# Substitutions in an antibody Fv against a bacterial CENP-V/GFA protein

The starting design is an antibody Fv that settles into no reliable position on its target, a bacterial CENP-V/GFA domain-containing protein.

Starting design: VH: EVQLQESGPSLVKPSQTLSLTCSVTGDTSTELVWSWIRKFPGNKLEYMGYINLYGDTYYHPSLKSRISITRDTSKNQHYLQLSSVTTEDTATYYCANLQRGYWGEGTLVTVSA VL: DIVLTQSPATLSVTPGDSVSLSCRASQSVTTFLHWYQQKSHESPRLLIKYATQSVSGIPSRFSGSGSGTDFTLSINSVETEDFGMYFCQQSRESPLTFGGGTKLEIK

Target: MQIDGGCHCGRITYQAQIDPDRVSICHCTDCQTLTGSPFRVTVICAAEDVRLTAGSPRRYTKLGDNGRPRHQHFCSDCGTPLFSSGEGGGDWGIRWGSIRQRDRLSPRRQIWCGSAVGWLDQITGLPGRPGD

The two are predicted to dock like this:
């Protein structure tokens, strides 16, 4: 599946070839912090299957739970997260929210479920409005 | 147009370190990943690893203990080092951008006593 | 690692013949399969990307088909410049792997 995406302000754009079966949710507390959301959604692909078409993201690096570096790539102007990667890993994660075709990409698996927020399965029962 | 060229010694003795340079010319501003591939006698191709625009590396697990890929962005060059070589490391070495299909001309490195 | 098995190992043809080269993956690579040509003393040349996509500057006689585990490179009316080695390569998962190649030679 060919996709394109970018940051909210448009300074960074990319194209990629992805497998729609490789959409993953991570519930770890670092992912909650890094996204400001209950979990992170990424599309896993090889780094060689991603191409920048404009701009370059800024990199933030931290040590993961195993002591190995983990990298987050984001737009320095608007803050939109774009990619994630790990030291020594060949695969990249494309941040689902940056993908133009994201409505065609449903999660297929989840990890770190032990730290998932306790209210996650209550969302469908909350009062809601069709718009605002 | 992007062009790549490998350079370095054509003969290396066993137990030494193989060191190669990839020189890149052209507009590389949107290229994320630069890879090293080698072709053994008998036409077997092996993906060795990559370096990205931030300097992060990936290495094939079978080479991880012996391989180093580095770069000098001011010279637009990437470097391959492979330590403790044996005659089984005799191959033609290429630098490449596989996503775009850009390959260097290749350089034959022979490992012999 | 994903193993790519190419067949036949050697294919002998006369210029003007149409041929098909096979690549089989040990597990599904979906459409993440690419084809290269390598002539003697040259670097590999990308012919087809993502199983079926054309590459700029490649003659239209080259085409790709397949998905999953079984892939085919087709050459319609082989020309004398087409003789050489052909490799498939997968990018579905790391490490990236290449097939053992098919030698296309003059009969």
């Amino acid at each position: 599946m060919q996709i394109d995406g970018g940051c909210h302000c448009g300074r960074i754009t990319y194209q990629a070839q992805i497998d729609p079966d490789r959409v993953s949710i991570c519930h770890c507390t670092d992912c909650q912090t890094l996204t400001g959301s209950p979990f992170r959604v990424t599309v896993i692909c090889a780094a060689e299957d991603v191409r920048l078409t404009a701009g370059s993201p800024r990199r933030y690096t931290k040590l993961g739970d195993n002591g190995r570096p983990r990298h987050q790539h984001f737009c320095s102007d608007c803050g939109t997260p774009l990619f994630s990667s790990g030291e020594g890993g060949g695969d990249w994660g494309i941040r689902w929210g940056s993908i133009r075709q994201r409505d065609r990409l449903s999660p297929r698996r989840q990890i770190w479920c032990g730290s998932a927020v306790g209210w996650l399965d209550q969302i469908t029962g909350l009062p809601g409005r069709p718009g605002d | 147009e992007v062009q790549l060229q490998e350079s370095g010694p054509s003969l290396v003795k066993p137990s030494q370190t193989l060191s190669l340079t990839c020189s890149v010319t052209g507009d590389t501003s949107t290229e994320l990943v630069w890879s090293w591939i080698r072709k053994f006698p008998g036409n077997k191709l092996e993906y060795m690893g990559y370096i990205n625009l931030y300097g992060d590396t990936y290495y094939h697990p079978s080479l991880k203990s012996r391989i180093s890929i580095t770069r000098d962005t001011s010279k637009n060059q990437h470097y391959l080092q492979l330590s403790s070589v044996t005659t089984e490391d005799t191959a033609t070495y290429y630098c490449a951008n596989l996503q775009r299909g850009y390959w260097g001309e290749g350089t034959l490195v022979t490992v012999s006593a | 690692d994903i193993v790519l098995t190419q067949s036949p190992a050697t294919l002998s043809v006369t210029p003007g013949d149409s041929v098909s080269l096979s690549c089989r993956a040990s597990q599904s690579v979906t459409t993440f399969l690419h084809w290269y040509q390598q002539k003697s003393h040259e670097s590999p040349r990308l012919l087809i990307k993502y199983a079926t996509q054309s590459v700029s500057g490649i003659p239209s006689r080259f085409s790709g088909s397949g998905s999953g585990t079984d892939f085919t490179l087709s050459i319609n009316s082989v020309e004398t410049e087409d003789f050489g080695m052909y490799f498939c390569q997968q990018s579905r998962e790391s490490p990236l792997t290449f097939g053992g190649g098919t030698k296309l030679e003059i009969k």

All structures, and all gains, losses and unchanged outcomes, are computed rather than measured. Binder residues are marked HC (heavy chain) or LC (light chain) and numbered sequentially along each chain.

## HC Val33Leu

HC Val33Leu, in CDR-H1, is predicted to strengthen binding and is kept. The Fv now adopts a defined pose, with HC Leu33 against target Ala47 and Glu48. The longer side chain may reach this helical patch more easily than valine.

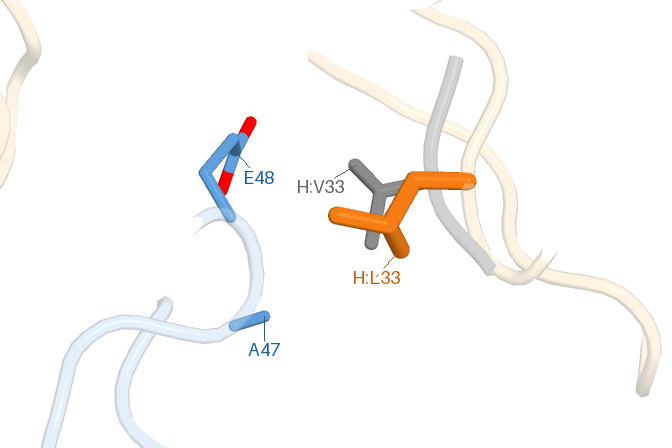
HC Val33Leu beside target Ala47 and Glu48, with the old side chain gray, the new one orange and the target blue. These views use one predicted model apiece and draw its polar contacts as dashes; a bond that most other predictions lack is treated as absent in the text.

## HC Tyr54His and LC Phe32Leu

With HC Tyr54His and LC Phe32Leu, the mutant outperforms the best design so far in silico, and both carry forward. In CDR-H2, histidine keeps the hydrogen bond to the target Pro57 backbone, leaves target His73 and adds a backbone hydrogen bond to target Arg59. In CDR-L1, leucine touches only target Gln17, where phenylalanine also covers Ile18, Asp19 and Asp49. Nearby, HC Tyr50 gains a hydrogen bond to the target Gly90 backbone. Neither substitution can be credited alone.

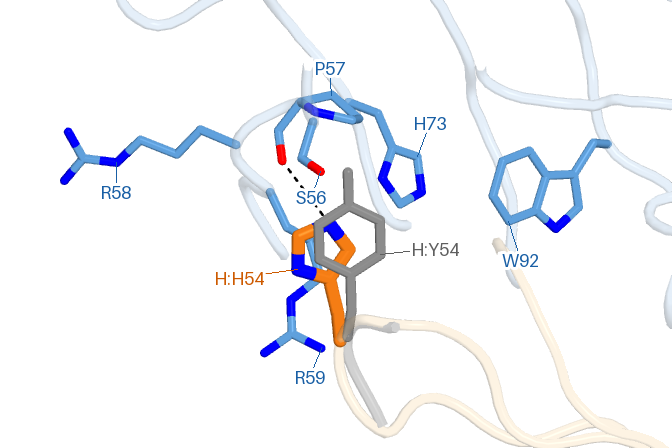
HC Tyr54His with target Pro57, Arg58, Arg59 and His73.

## HC His54Tyr and LC Ser94Arg

Combining HC His54Tyr with LC Ser94Arg is predicted to weaken binding, so neither stays. Tyrosine regains target His73 but loses the backbone hydrogen bond to target Arg59. In CDR-L3, arginine trades serine's hydrogen bonds to target Asp91 for salt bridges with target Glu48 and Asp91, while HC Tyr50 loses its hydrogen bond to target Trp92. The losses may outweigh the new charge pairs.

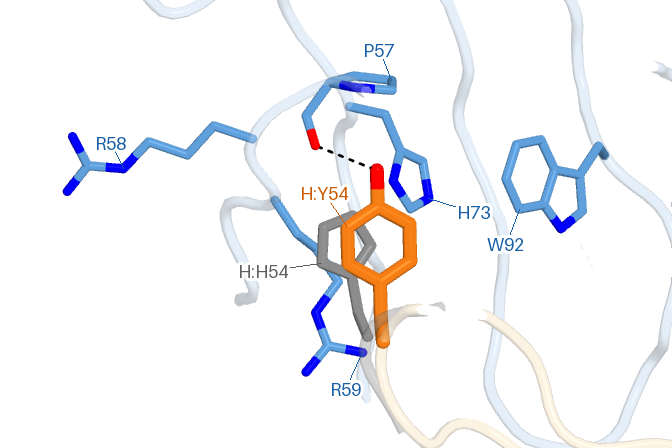
HC His54Tyr with target Pro57, Arg59 and His73.

## HC Asp56Asn and LC Tyr50Trp

The HC Asp56Asn, LC Tyr50Trp mutant is predicted to bind far more weakly and is dropped. No dependable pose remains. Neutral asparagine cannot form the CDR-H2 aspartate's salt bridge with target Arg59, and tryptophan may fit poorly where the CDR-L2 tyrosine lies against target Gln17 and hydrogen-bonds to target Asp49.

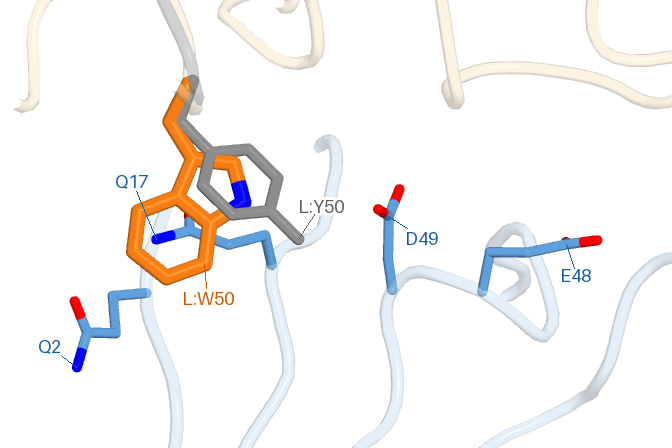
LC Tyr50Trp overlaid on the earlier pose, near target Gln17 and Asp49.

## HC Tyr50Phe

HC Tyr50Phe leaves predicted binding about the same, and tyrosine stays. This CDR-H2 ring still rests on target Ala47 and Gly90, but its hydrogen bonds to target Gly90 and Trp92 disappear. Packing therefore seems to matter more here than the hydroxyl.

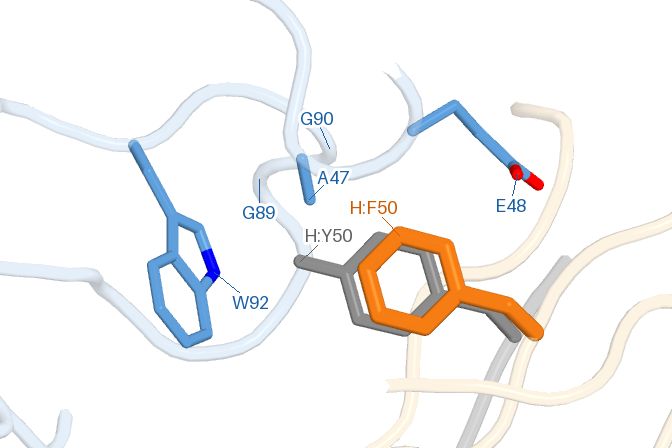
HC Tyr50Phe with target Ala47, Gly90 and Trp92.

## LC Ser94Asp

LC Ser94Asp underperforms severely in silico and is discarded. Serine touches target Gly90 and hydrogen-bonds to target Asp91, whereas the mutant cannot be placed with confidence. Repulsion between the two carboxylates is a likely cause.

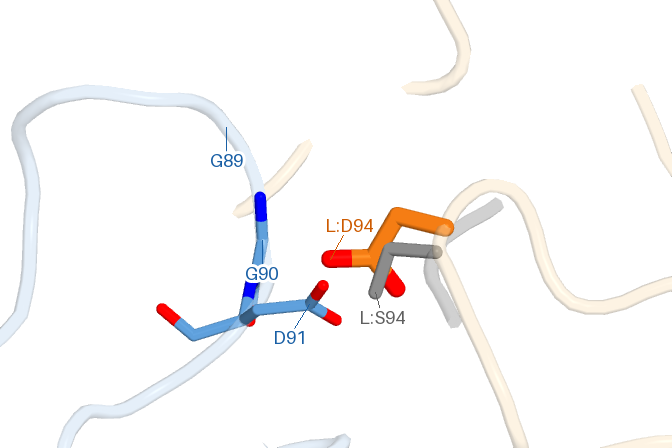
LC Ser94Asp overlaid on the earlier pose, near target Gly89, Gly90 and Asp91.

## HC Asp56Asn and LC Tyr50Gln

HC Asp56Asn with LC Tyr50Gln is predicted to weaken binding greatly and is set aside. The pose again becomes uncertain. Glutamine can hydrogen-bond but has no ring to lay against target Gln17 and Asp49. Both HC Asn56 mutants lack the charge facing target Arg59, a plausible shared cause, though both also replace LC Tyr50.

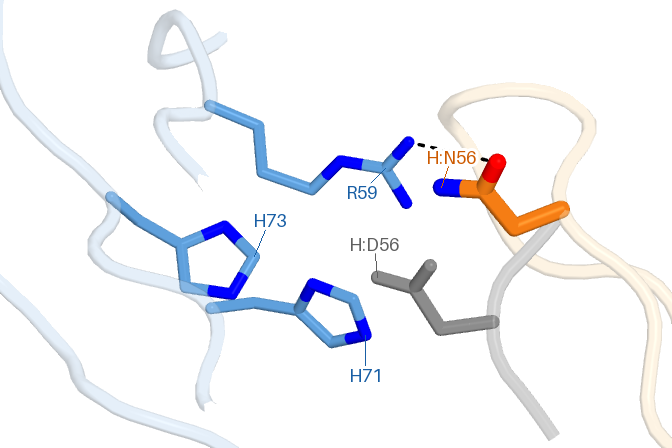
HC Asp56Asn with target Arg59, His71 and His73.

## HC Leu53Ile and LC His34Tyr

Together, HC Leu53Ile and LC His34Tyr underperform in silico and are not kept. In CDR-H2, leucine grazes target Leu52, Ser56 and Pro57, and isoleucine grazes only Ser56. In CDR-L1, tyrosine turns a marginal contact with target Asp49 into a hydrogen bond. These contacts do not readily explain the decline.

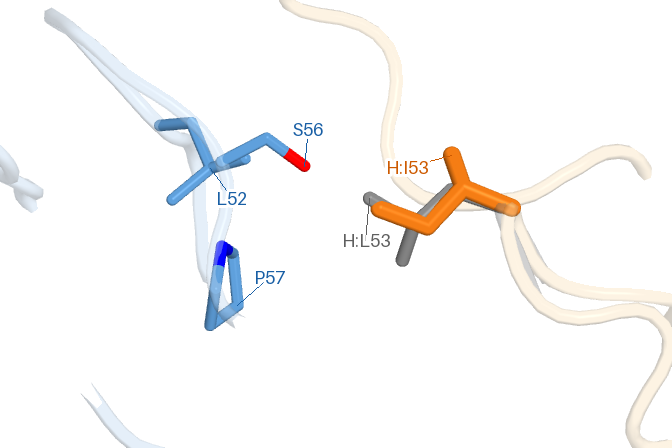
HC Leu53Ile with target Leu52, Ser56 and Pro57.

## HC Asn52Asp

The HC Asn52Asp mutant is predicted to bind more tightly and becomes the best design so far. Both CDR-H2 side chains lie against target Trp92, so no new contact accounts for the gain. The negative charge may suit the surface around target Arg59.

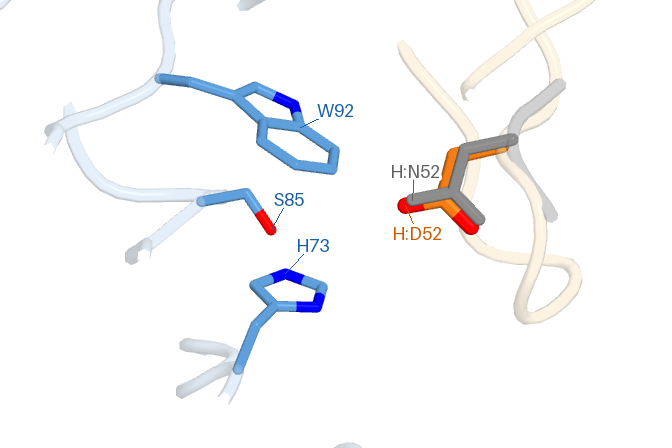
HC Asn52Asp with target His73, Ser85 and Trp92.

## LC Ser91Arg

LC Ser91Arg, in CDR-L3, is predicted to strengthen binding and is adopted. Serine offers just a hydrogen bond to target Asp49. Arginine forms a salt bridge with that residue, lies along target Glu48 and hydrogen-bonds to its backbone. A long, positive side chain appears to complement this acidic pair.

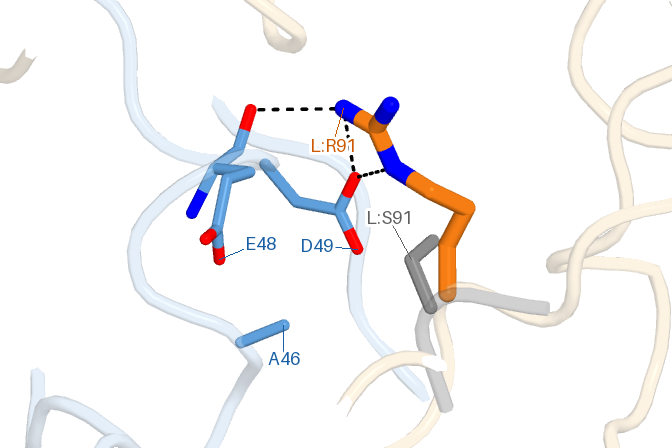
LC Ser91Arg with target Ala46, Glu48 and Asp49.

## HC His54Thr

With HC His54Thr, the Fv is predicted to bind much more weakly, so histidine stays. Threonine adds a hydrogen bond to target Arg59 but loses both packing and hydrogen bonding at target Pro57. It is probably too short to span a gap that histidine and tyrosine both bridge.

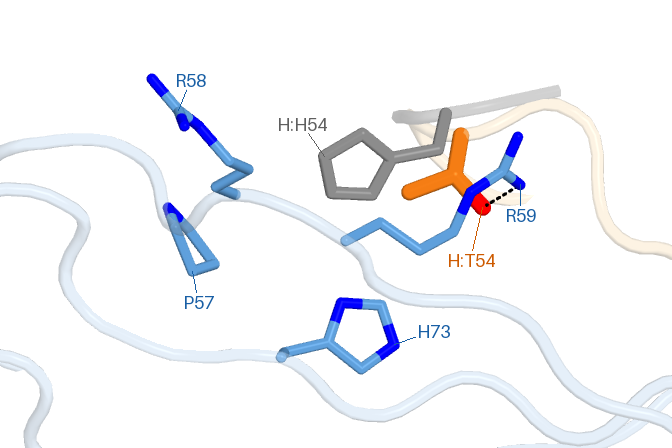
HC His54Thr with target Pro57, Arg58 and Arg59.

## HC Thr30Met and HC Leu32Phe

HC Thr30Met plus HC Leu32Phe is roughly neutral in silico and is not retained. Methionine extends threonine's contact with target Leu52 to Thr53 and Ala54, while phenylalanine meets target Val50, Leu52 and Trp92 just as leucine does. This patch seems to tolerate extra CDR-H1 bulk without rewarding it.

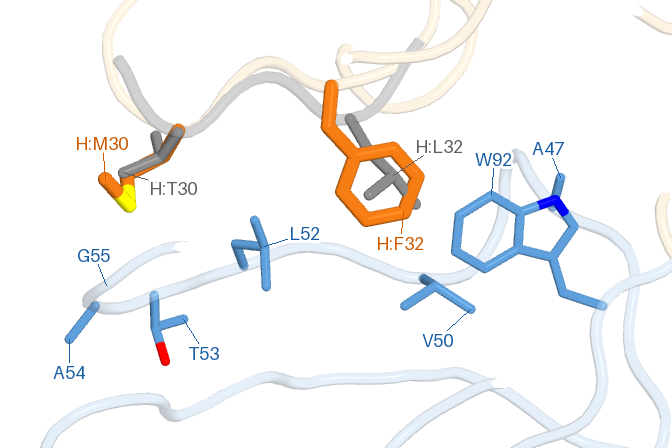
HC Thr30Met and HC Leu32Phe with target Val50, Leu52, Thr53, Ala54 and Trp92.

## HC His54Tyr and LC Arg91Ser

The double reversion HC His54Tyr, LC Arg91Ser underperforms the best design so far in silico and is dropped. Tyrosine preserves histidine's contacts and adds target His73. Serine gives up target Glu48 and reduces the salt bridge with target Asp49 to a hydrogen bond. Given arginine's earlier gain on its own, its removal is the likelier cause.

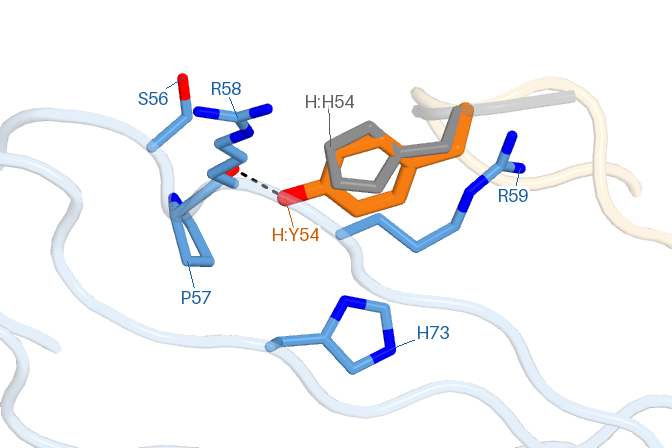
HC His54Tyr with target Ser56, Pro57, Arg59 and His73.

## HC Leu33Tyr and HC Tyr50Thr

HC Leu33Tyr with HC Tyr50Thr is predicted to weaken binding sharply, and neither is kept. Both outgoing residues rest on target Ala47, and the mutant has no settled pose. Tyrosine may crowd the helix, or threonine may leave a gap beside target Gly90.

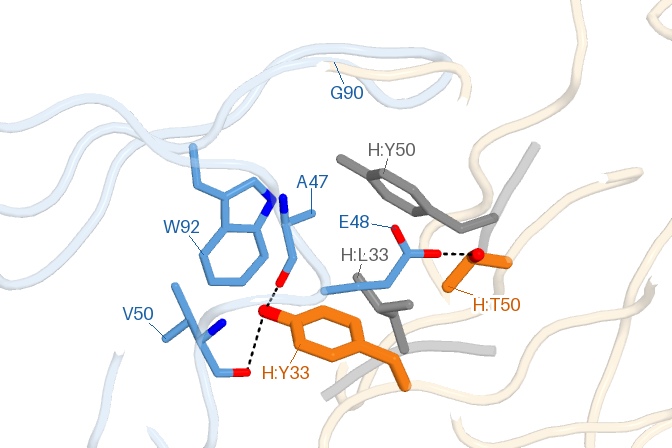
HC Leu33Tyr and HC Tyr50Thr with target Ala47, Glu48, Gly90 and Trp92.

## LC Ser94Arg

Alone, LC Ser94Arg is predicted to weaken binding, so serine remains. Salt bridges to target Glu48 and Asp91 again displace serine's hydrogen bonds. HC Tyr50 also loses its bond to target Trp92, though the phenylalanine mutant suggests that costs little. Since either charge fares worse than serine, this site probably prefers a small, neutral residue.

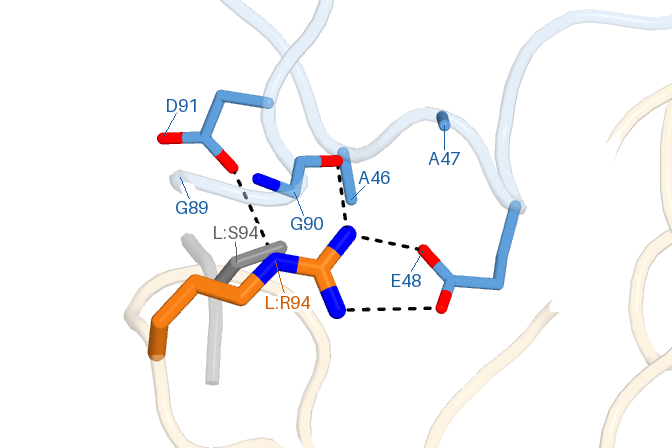
LC Ser94Arg with target Glu48, Gly90 and Asp91.

## The resulting design

The overall best design carries HC Val33Leu, HC Asn52Asp, HC Tyr54His, LC Phe32Leu and LC Ser91Arg. It far outperforms the start in silico and has a confidently predicted interface.

Final design: VH: EVQLQESGPSLVKPSQTLSLTCSVTGDTSTELLWSWIRKFPGNKLEYMGYIDLHGDTYYHPSLKSRISITRDTSKNQHYLQLSSVTTEDTATYYCANLQRGYWGEGTLVTVSA VL: DIVLTQSPATLSVTPGDSVSLSCRASQSVTTLLHWYQQKSHESPRLLIKYATQSVSGIPSRFSGSGSGTDFTLSINSVETEDFGMYFCQQRRESPLTFGGGTKLEIK

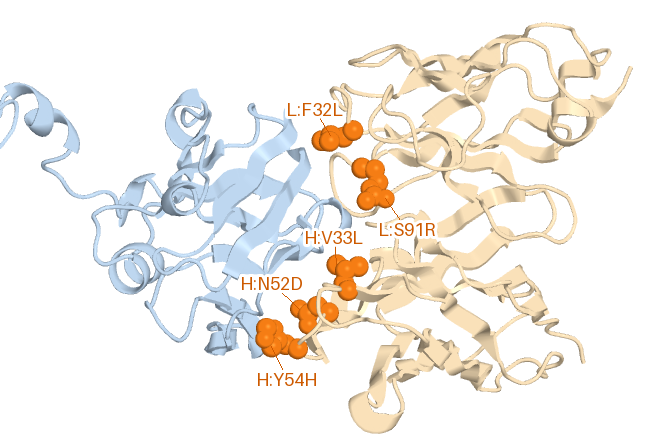
The final complex, with the target pale blue, the binder pale orange and side chains that differ from the start as orange spheres.

## What the target wants

At the target's Ala47–Asp49 helix, the predictions favor a medium aliphatic side chain, HC Leu33, and a long positive one, LC Arg91. Around target Pro57 and Arg59, they favor a hydrogen-bonding ring at HC 54, though histidine's advantage over tyrosine is never isolated. They also prefer aspartate at HC 52. HC Asp56 and LC Tyr50 look important, but are only replaced together.

Along the target's Gly90–Asp91 loop, the predictions favor an aromatic ring at HC 50 and a small, neutral hydrogen-bonding residue at LC 94. They argue against either charge at LC 94, a short side chain at HC 54, and enlarging HC 33 while shrinking HC 50.